Mutating an antibody Fv against a pentacotripeptide-repeat protein

The binder covers a mostly helical surface on the pentacotripeptide-repeat region of a PRORP domain-containing protein from the grasses (Poaceae). This surface combines nonpolar side chains, many of them leucines, with acidic residues and arginines.

Target sequence: MDIVLRRMTELSCMPNVYSYNILLKGLCDENRSQEALELLHIMDDDRGGCPPNVVSYNTVIDGFFKEGDLDKAYSTYREMLDRRILPDVVTYTSIIAALCKTQAMDKAVERQVDQEKQAVQ

Starting antibody Fv: VH: QVQLQQSGAELVKPGASVKLSCTPSGFILRFFIIQWVKQRPEQGLEWIGRITLGIGQTKYDPKFQGKATITADTSSNTAYLQLSSLTSEDTAVYYCASAESPSEPVWGLAYWGQGTTVTVSS VL: DIEMTQSPSSLGVSVGEKVTMSCKSSQNLYSSKNKRNYLAWYQQKPGQSPKLLIYWASTRHSGVPDRFTGTGSGTDFTLTISSVKAEDLAVYYCQQDLQLPLTFGAGTKLELK

Predicted starting complex, target first:
């Protein structure tokens, strides 16, 4: 979301976690969750950062799940716990939705393999 | 292997303003942080402030509020330091500097520009 | 603000000598979150930009000779040069990197006798 980045640059301030969370969401919506993770780490920096909250983490975790990067999604969840930020219902809903999507894809692949085997016969 | 290229020396009159530039080259991260540091002749180092490229967030030492304005141009990845209402106290070398990894982990100021000399004389 | 106090302000030394210099901070520089002391040392030769020597109080930056050693924790830090060389003649600054504003000590100037 380059438009969001330009607007925040024009305002010359990022005063609170709400503003950061809008930017995180914009990046994730454009499938740029790795950049959102970098920004999350800047937020977590004690030297002028703005501490991330549960919304910050949920946004990035969900972004990685939607992009199919399960390793980054779970590693970001572990960071959330290490910072003692408690997961909420949104956190668990995102994890459950990703697991359900993975299970559905596994079943679709199994059906496609079975169909291909039948055609060879 | 970031290199920080700074603008050339400035000779200016009291009461004027000056705008210094710092352009990183080589591999930089999207949210690269540029720090500005002042060194008066035969004196130590003073941190002025910083800017996070990509989002334009600035932080200042309160001593430089009203004197210094830090900006950036995202299209050129260039940071600027503007100094206003110049006096002899502003005669100094001004450095830009950065860490190796602005997001993770932070390792002191590993990269320094060559410095820009500002001389304020009547 | 975290005040950084360096001593001595200058040192006269001979090549080959062991040198120590002190840096004290007005606040504890240990971050329990990151488990590091946020203290850096810089070397500045005349007409040159500062050069990072040590970060996290005791970790040498890439390319820094083994003769430079940072020690200390909390509020008391020391830079040691085990055997001074002529090219080590410079001003040495400590800097806290824990919180804004970033602050530097006044420097210790290393000179030949």
């Amino acid at each position: 979301m380059d438009i969001v980045l330009r607007r925040m640059t024009e305002l010359s301030c990022m005063p609170n976690v709400y503003s950061y969370n809008i930017l995180l969401k914009g990046l994730c919506d454009e499938n740029r969750s790795q950049e959102a993770l970098e920004l999350l780490h800047i937020m977590d920096d004690d030297r002028g950062g703005c501490p991330p909250n549960v919304v910050s983490y949920n946004t990035v975790i969900d972004g990685f799940f939607k992009e199919g990067d399960l390793d980054k999604a779970y590693s970001t969840y572990r960071e959330m716990l290490d910072r003692r930020i408690l997961p909420d219902v949104v956190t668990y809903t995102s994890i459950i939705a990703a697991l359900c999507k993975t299970q559905a894809m596994d079943k679709a692949v199994e059906r496609q393999v079975d169909q291909e085997k039948q055609a060879v016969q | 292997q970031v290199q920080l290229q700074q603008s050339g020396a400035e000779l200016v009159k009291p009461g004027a303003s000056v705008k210094l530039s710092c352009t990183p080259s080589g591999f930089i991260l999207r949210f690269f942080i540029i720090q500005w540091v002042k060194q008066r002749p035969e004196q130590g180092l003073e941190w002025i402030g910083r800017i996070t490229l990509g989002i334009g967030q600035t932080k200042y030492d309160p001593k430089f509020q009203g004197k210094a304005t830090i900006t950036a141009d995202t299209s050129s990845n260039t940071a600027y330091l503007q100094l206003s209402s110049l006096t002899s106290e502003d005669t100094a070398v001004y450095y830009c500097a950065s860490a190796e990894s602005p997001s993770e982990p932070v390792w002191g100021l590993a990269y320094w520009g060559q410095g820009t000399t500002v001389t304020v004389s009547s | 603000d975290i005040e950084m106090t360096q001593s001595p302000s200058s040192l006269g030394v001979s090549v080959g000598e062991k040198v120590t210099m002190s840096c004290k901070s007005s606040q504890n520089l240990y971050s329990s979150k990151n488990k590091r002391n946020y203290l850096a040392w810089y070397q500045q030769k005349p007409g040159q930009s500062p050069k990072l020597l040590i970060y996290w109080a005791s970790t040498r930056h890439s390319g820094v000779p083994d003769r430079f050693t940072g020690t200390g924790s909390g509020t008391d830090f020391t830079l040691t040069i085990s055997s001074v060389k002529a090219e080590d003649l410079a001003v040495y600054y400590c800097q806290q990197d824990l919180q804004l504003p970033l602050t530097f000590g006044a420097g210790t100037k290393l000179e030949l006798k």

Binder residues carry the label VH or VL, and unlabelled residues belong to the target. Numbering is sequential along each chain, without an antibody numbering scheme. Each mutant is built on and compared with the baseline, the best design up to that point. All structures and outcomes here are computed predictions, untested by experiment.

1. Do R to T at position 30 and I to L at position 55, both in VH, reduce the binder's predicted hold on the target? VH R30 forms a salt bridge with E35 but lies near the like charge of R32. VH I55 only grazes L5, M8, T9, Y20, L23 and L39. Result: No, the predicted hold is about the same, and the baseline stays. VH T30 hydrogen bonds to E35 and makes a backbone hydrogen bond with E38. VH L55 rests against Y20 and L39 and makes a backbone hydrogen bond with T9. These contacts may roughly offset the lost salt bridge.

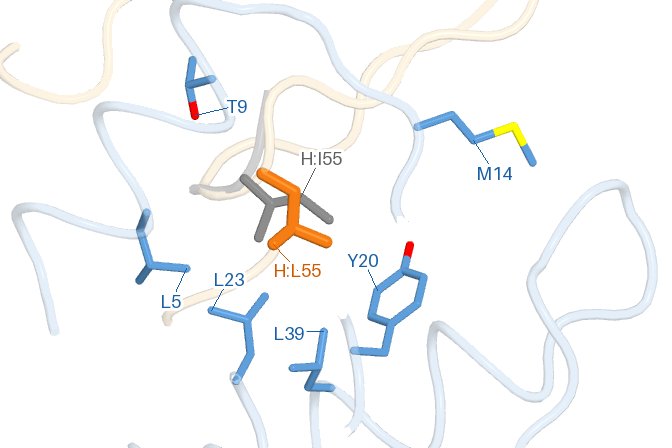
I to L at VH position 55 is shown with target L5, T9, Y20 and L39, with the old side chain gray, the new one orange and target residues blue. Only one of the repeated predictions is pictured each time, with dashes for its possible hydrogen bonds; the description keeps to bonds found in a majority of the models.

2. Would K to G at position 33 and D to Q at position 97, both in VL, be worth keeping? VL K33 forms salt bridges with D44 and D46, hydrogen bonds to the D44 backbone and lies against R83. VL D97 holds R47 through a salt bridge and a backbone hydrogen bond. Result: No, predicted binding declines sharply. The mutant cannot be placed on the target with confidence. Both mutations remove a charge that complements the target, a likely cause, though their shares cannot be separated.

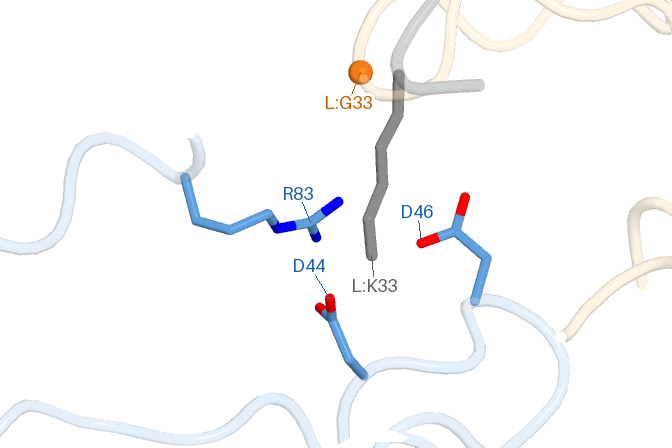
K to G at VL position 33 is shown with target D44, D46 and R83.

3. Does predicted binding go up, go down or stay flat with L to F at position 29, R to T at position 30 and P to L at position 105, all in VH? VH R30 pairs with E35, while VH L29 and VH P105 have no lasting target contact. Result: Flat, so the mutations are not kept. VH F29 meets E38, VH T30 hydrogen bonds with E35 and E38, and VH L105 touches H41. VH F31 also reaches L5, but VH Q57 loses its hydrogen bond to Y20. With the E35 salt bridge gone too, gains and losses may cancel.

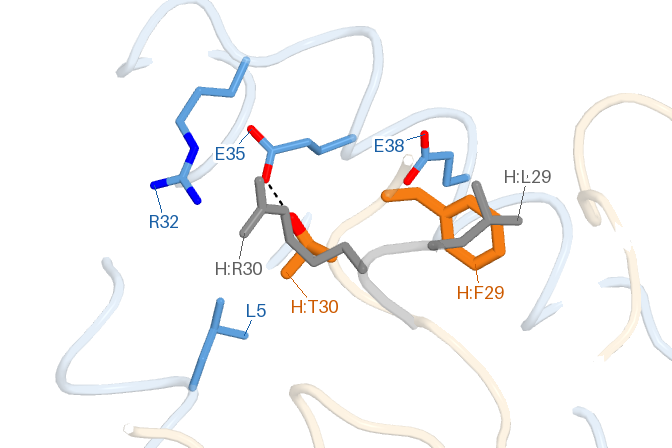
R to T at VH position 30 and L to F at VH position 29 are shown with target L5, R32, E35 and E38.

4. Is binding gained or reduced with I to F at VH position 55, V to Y at VH position 106 and K to Y at VL position 33? VH I55 skims the patch around Y20, VH V106 leans on R47, and VL K33 pairs with D44 and D46. Result: Greatly reduced in the prediction. No reliable binding arrangement emerges. The aromatic rings may be too bulky for these sites, and tyrosine cannot replace the lysine's salt bridges.

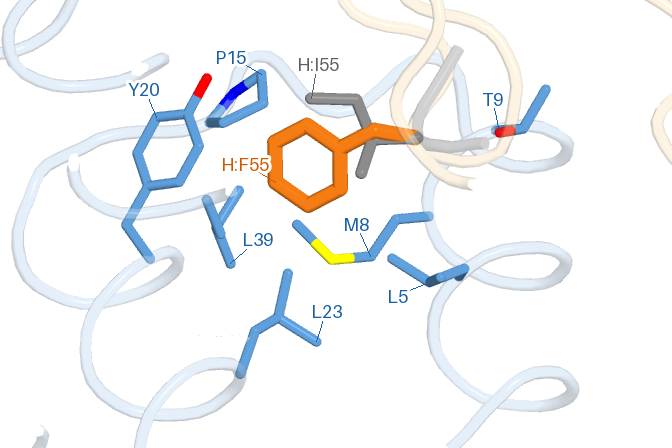
I to F at VH position 55 is shown among target L5, M8, T9, Y20, L23 and L39.

5. Do R to K at VH position 50, K to R at VL position 33 and Y to R at VL position 38 weaken or strengthen the grip? VH R50 hydrogen bonds to the backbone of R47, VL Y38 lies against R47, and VL K33 bridges to D44 and D46. Result: They weaken the predicted grip. The binder's placement becomes uncertain. VL R38 may repel R47, although the other mutations, which preserve charge, also alter reach and hydrogen bonding geometry.

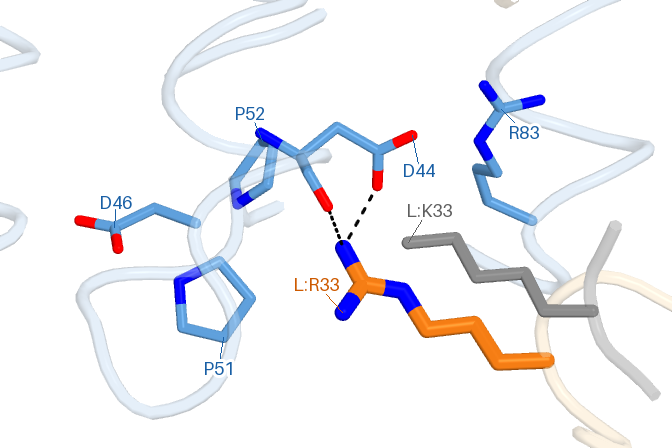
K to R at VL position 33 is shown with target D44, D46 and R83.

6. Do L to F at position 29 and V to R at position 106, both in VH, reduce affinity? VH L29 makes no consistent contact, and VH V106 rests on R47. Result: No, predicted affinity increases, and this mutant becomes the baseline. VH R106 forms salt bridges with D45 and D46 while still lying against R47, and VH F29 meets E38. Elsewhere, VH F31 reaches L5, VH P102 touches E38 and VH S103 hydrogen bonds to H41, while VH R50 loses its bond to the R47 backbone and VL K33 stops packing against R83. Attraction to the aspartates plausibly outweighs repulsion from R47, though neither mutation is tested alone.

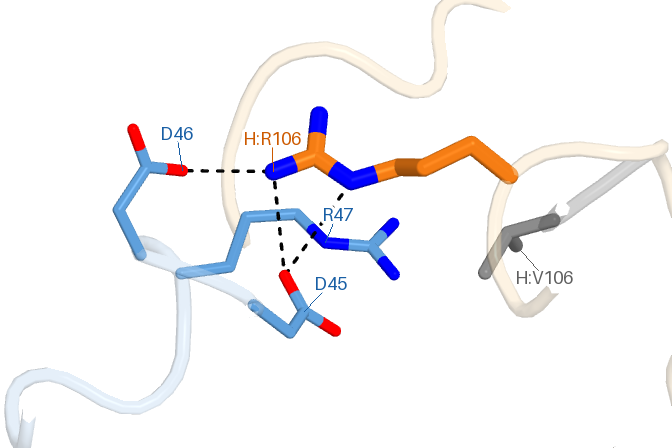
V to R at VH position 106 is shown with target D45, D46 and R47.

7. Would I to A at position 33 and G to A at position 54, both in VH, be worth adopting? VH I33 just brushes I42, and VH G54 makes a backbone hydrogen bond with T9. Result: No, predicted binding falls steeply. No dependable complex is found, and the sparse original contacts do not explain so large a loss. VH I33 may support the neighbouring loops, or the glycine may allow a backbone shape that other residues adopt less easily.

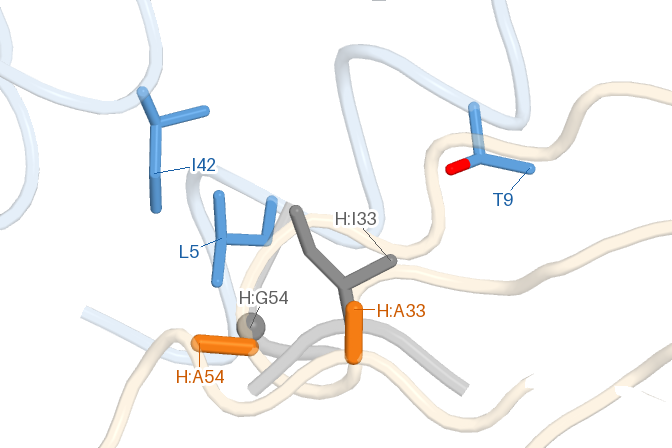
G to A at VH position 54 and I to A at VH position 33 are shown with target L5, T9 and I42.

8. Up, down or flat: how does predicted binding respond to R to T at position 30 and I to L at position 55 in VH of the current baseline? Here VH R30 forms a salt bridge with D2, touches E35 and sits near R32. VH I55 contacts Y20 and has a backbone hydrogen bond with T9. Result: Flat, and the baseline stays. VH T30 hydrogen bonds to E35, and VH L55 repeats the isoleucine's contacts. VL K33 regains its packing against R83, while VH R50 loses a salt bridge to D45. As in mutant 1, the trade appears even.

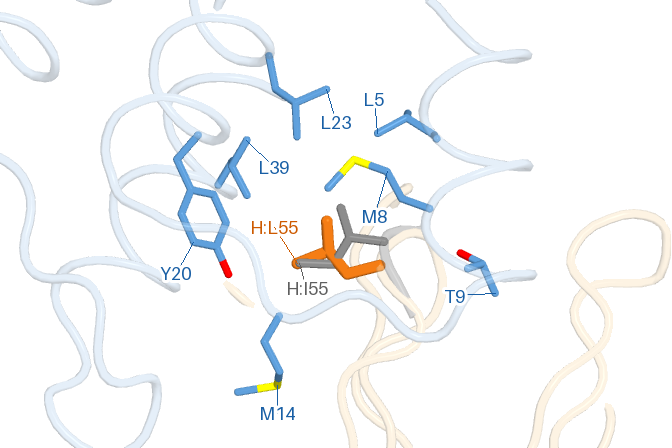
I to L at VH position 55 is shown among target L5, M8, T9, Y20, L23 and L39.

9. Is binding gained or reduced with R to T at VH position 30, P to L at VH position 105 and K to Q at VL position 35? VH R30 pairs with D2 near R32 and E35, VH P105 lightly contacts D45 and R47, and VL K35 has no regular target partner. Result: Gained in the prediction, and all three mutations join the baseline. VH T30 hydrogen bonds to E35, VH L105 packs against D45, and VL Q35 still has no partner. In mutant 3, VH L105 meets H41 instead, so its value may depend on having VH R106 beside it. Shedding positive charge may also help, but no single mutation can be credited.

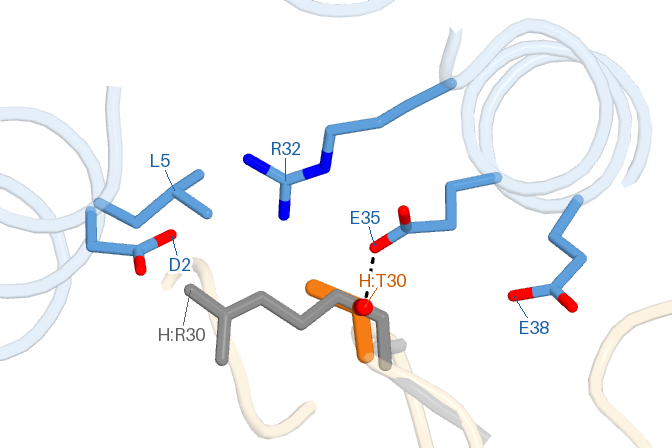
R to T at VH position 30 is shown with target D2, R32, E35 and E38.

10. Do L to D at VH position 105 and L to I at VL position 100 weaken or strengthen the grip? VH L105 sits against D45, and VL L100 against R47. Result: They greatly weaken the modelled grip. VH D105 gains a salt bridge with R47 but puts negative charge beside D45. VL I100 still touches R47, yet VL D97 loses its backbone hydrogen bond there, and VH P102 leaves E38. Repulsion from D45 is a plausible cause, and the differently branched isoleucine may also disturb the fit. A new salt bridge has to be weighed against the other charges around it.

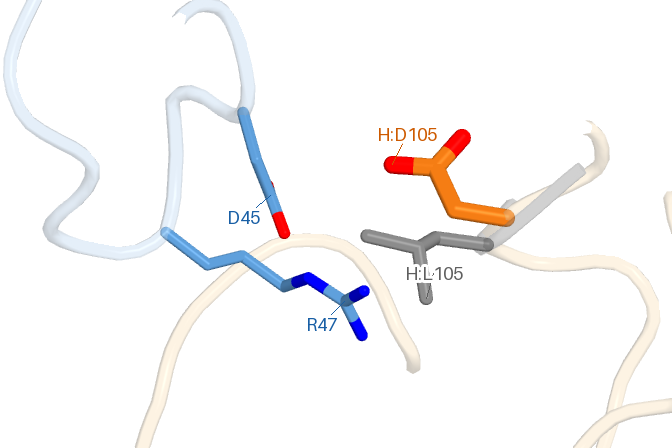
L to D at VH position 105 is shown with target D45 and R47.

11. Do F to W at position 29, S to Y at position 103 and R to E at position 106, all in VH, reduce affinity? VH F29 touches E38, VH S103 hydrogen bonds to H41, and VH R106 pairs with D45 and D46 alongside R47. Result: Yes, predicted affinity decreases. VH W29 keeps the E38 contact, VH Y103 hydrogen bonds to Q34 and lies against E38 and H41, and VH T30 adds a backbone hydrogen bond with E38. VH E106, however, makes no lasting contact. Reversing the charge beside the aspartates probably costs more than the additions return.

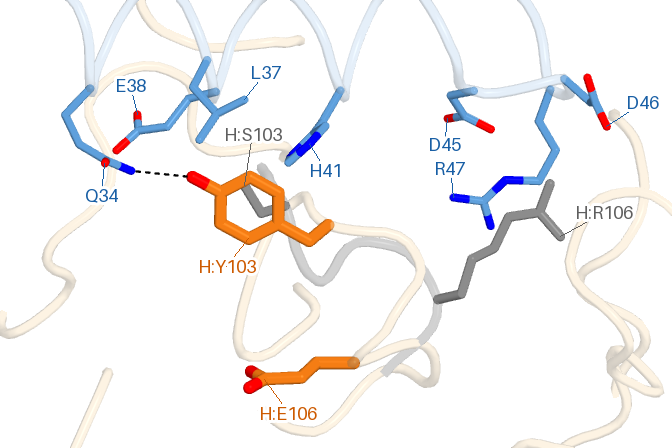
S to Y at VH position 103 and R to E at VH position 106 are shown with target Q34, E38, H41, D45, D46 and R47.

12. Do F to P at position 29 and R to I at position 106, both in VH, loosen the binder's hold? VH F29 rests on E38, while VH R106 engages D45, D46 and R47. Result: Yes, the predicted hold is reduced. VH P29 only grazes E38, and VH I106 finds no steady partner. VH L105 leaves D45, and VH S103 exchanges its earlier H41 contacts for a backbone hydrogen bond. Together with mutant 11, this suggests that positive charge matters at VH position 106, although proline may also distort its own loop.

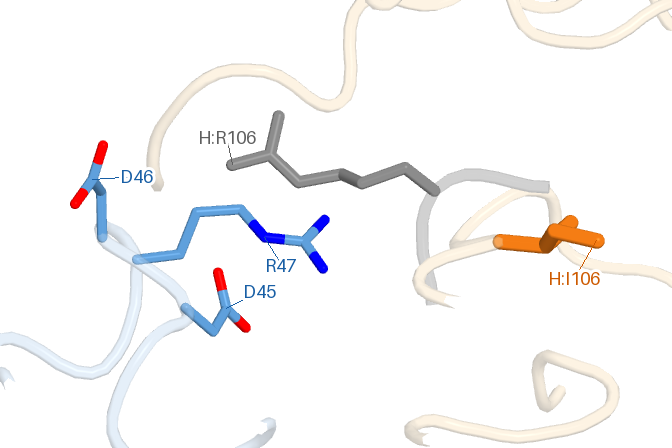
R to I at VH position 106 is shown with target D45, D46 and R47.

13. Would F to Y at position 31 and T to S at position 52, both in VH, be worth keeping? VH F31 nestles among L5, L27, L39 and I42, and VH T52 is in slight contact with I42. Result: No, predicted binding declines. VH Y31 hydrogen bonds to D2 and touches E35, E38, L39 and I42, giving up L5 and L27. VH S52 still only skims I42. VH I55 trades Y20 for L5, and VH G54 loses its bond with T9. The added hydroxyl may draw the ring away from its nonpolar seat toward polar partners.

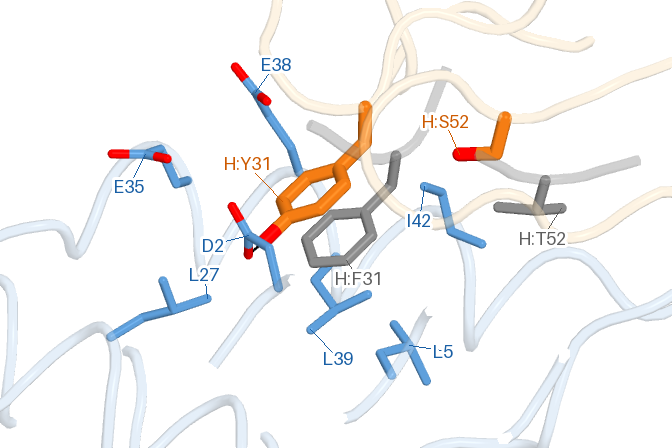
F to Y at VH position 31 and T to S at VH position 52 are shown with target D2, L5, L27, L39 and I42.

14. Is predicted binding up, down or flat with R to S at position 50 and G to I at position 54, both in VH? In this baseline, VH R50 lies near the like charge of R47, and VH G54 has a backbone hydrogen bond with T9. Result: Down. VH S50 makes no consistent contact, while VH I54 keeps the T9 bond and adds L5. VH S103 loses its hydrogen bond to H41, and VL D97 its backbone bond to R47. VH R50 may therefore help organize the interface. Since isoleucine can be accommodated at VH position 54, simple crowding by alanine is an unlikely explanation for mutant 7.

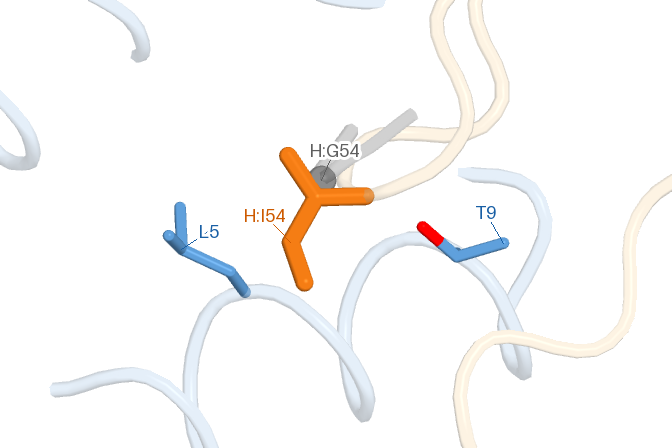
G to I at VH position 54 is shown with target L5 and T9.

15. Is binding gained or reduced with I to V at VH position 28 and N to D at VL position 34? VH I28 has no lasting target contact, and VL N34 hydrogen bonds to R83. Result: Gained in the prediction, and both mutations are kept. VL D34 forms a salt bridge with R83, while VH V28 just brushes E38. VH T30 and VH F31 gain backbone hydrogen bonds with E38, and VH T52 packs against I42 as VH F31 leaves it. The hydrogen bonds from VH G54 to T9 and VH S103 to H41 disappear. Complementing R83 without adding bulk is a likely benefit, though the VH adjustments may contribute too.

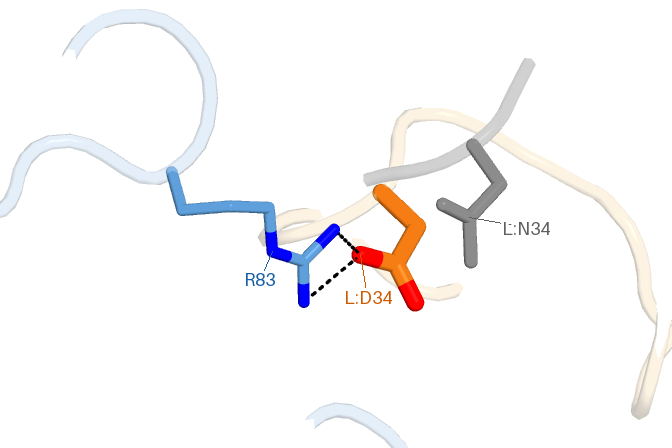
N to D at VL position 34 is shown with target R83.

Mutant 15 is the best design overall, with a confidently modelled interface and predicted binding far better than the start. In VH it carries I to V at position 28, L to F at position 29, R to T at position 30, P to L at position 105 and V to R at position 106. In VL it carries N to D at position 34 and K to Q at position 35.

Final sequence: VH: QVQLQQSGAELVKPGASVKLSCTPSGFVFTFFIIQWVKQRPEQGLEWIGRITLGIGQTKYDPKFQGKATITADTSSNTAYLQLSSLTSEDTAVYYCASAESPSELRWGLAYWGQGTTVTVSS VL: DIEMTQSPSSLGVSVGEKVTMSCKSSQNLYSSKDQRNYLAWYQQKPGQSPKLLIYWASTRHSGVPDRFTGTGSGTDFTLTISSVKAEDLAVYYCQQDLQLPLTFGAGTKLELK

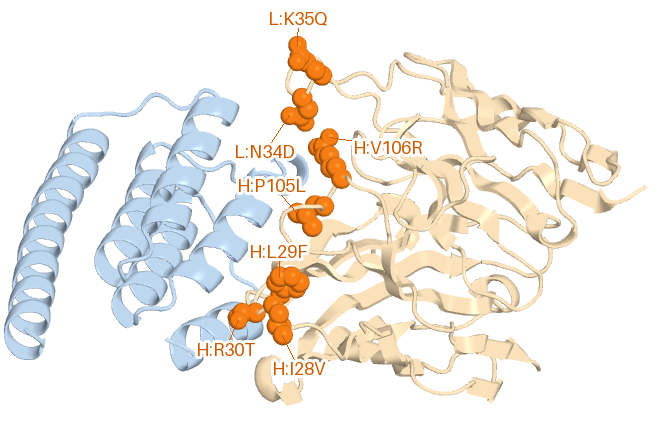
The whole final complex is shown with the target pale blue, the binder pale orange and the side chains that differ from the start as orange spheres.

Because the mutations come in groups, the preferences at individual positions are inferences. The predictions favor matching the target's charges locally: VH R106 against D45 and D46, VH R50 near D45, VL K33 against D46, VL D97 against R47 and VL D34 against R83. They also favor nonpolar packing, with VH F31 among L5, L27 and L39, isoleucine or leucine at VH position 55 beside Y20, VH L105 against I42 and D45, and VL L100 along R47. VH F29 and the small, polar VH T30 suit the helix bearing E35 and E38.

The predictions disfavor designs that remove the charge pairs around D45, D46 and R47, put acidic side chains at VH position 105 or 106, or add a hydroxyl to VH F31. Trimming VH I33, replacing VH G54, and introducing an aromatic ring at VH position 55 or arginine at VL position 38 also call for caution, since each appears only in a mutant with weaker predicted binding.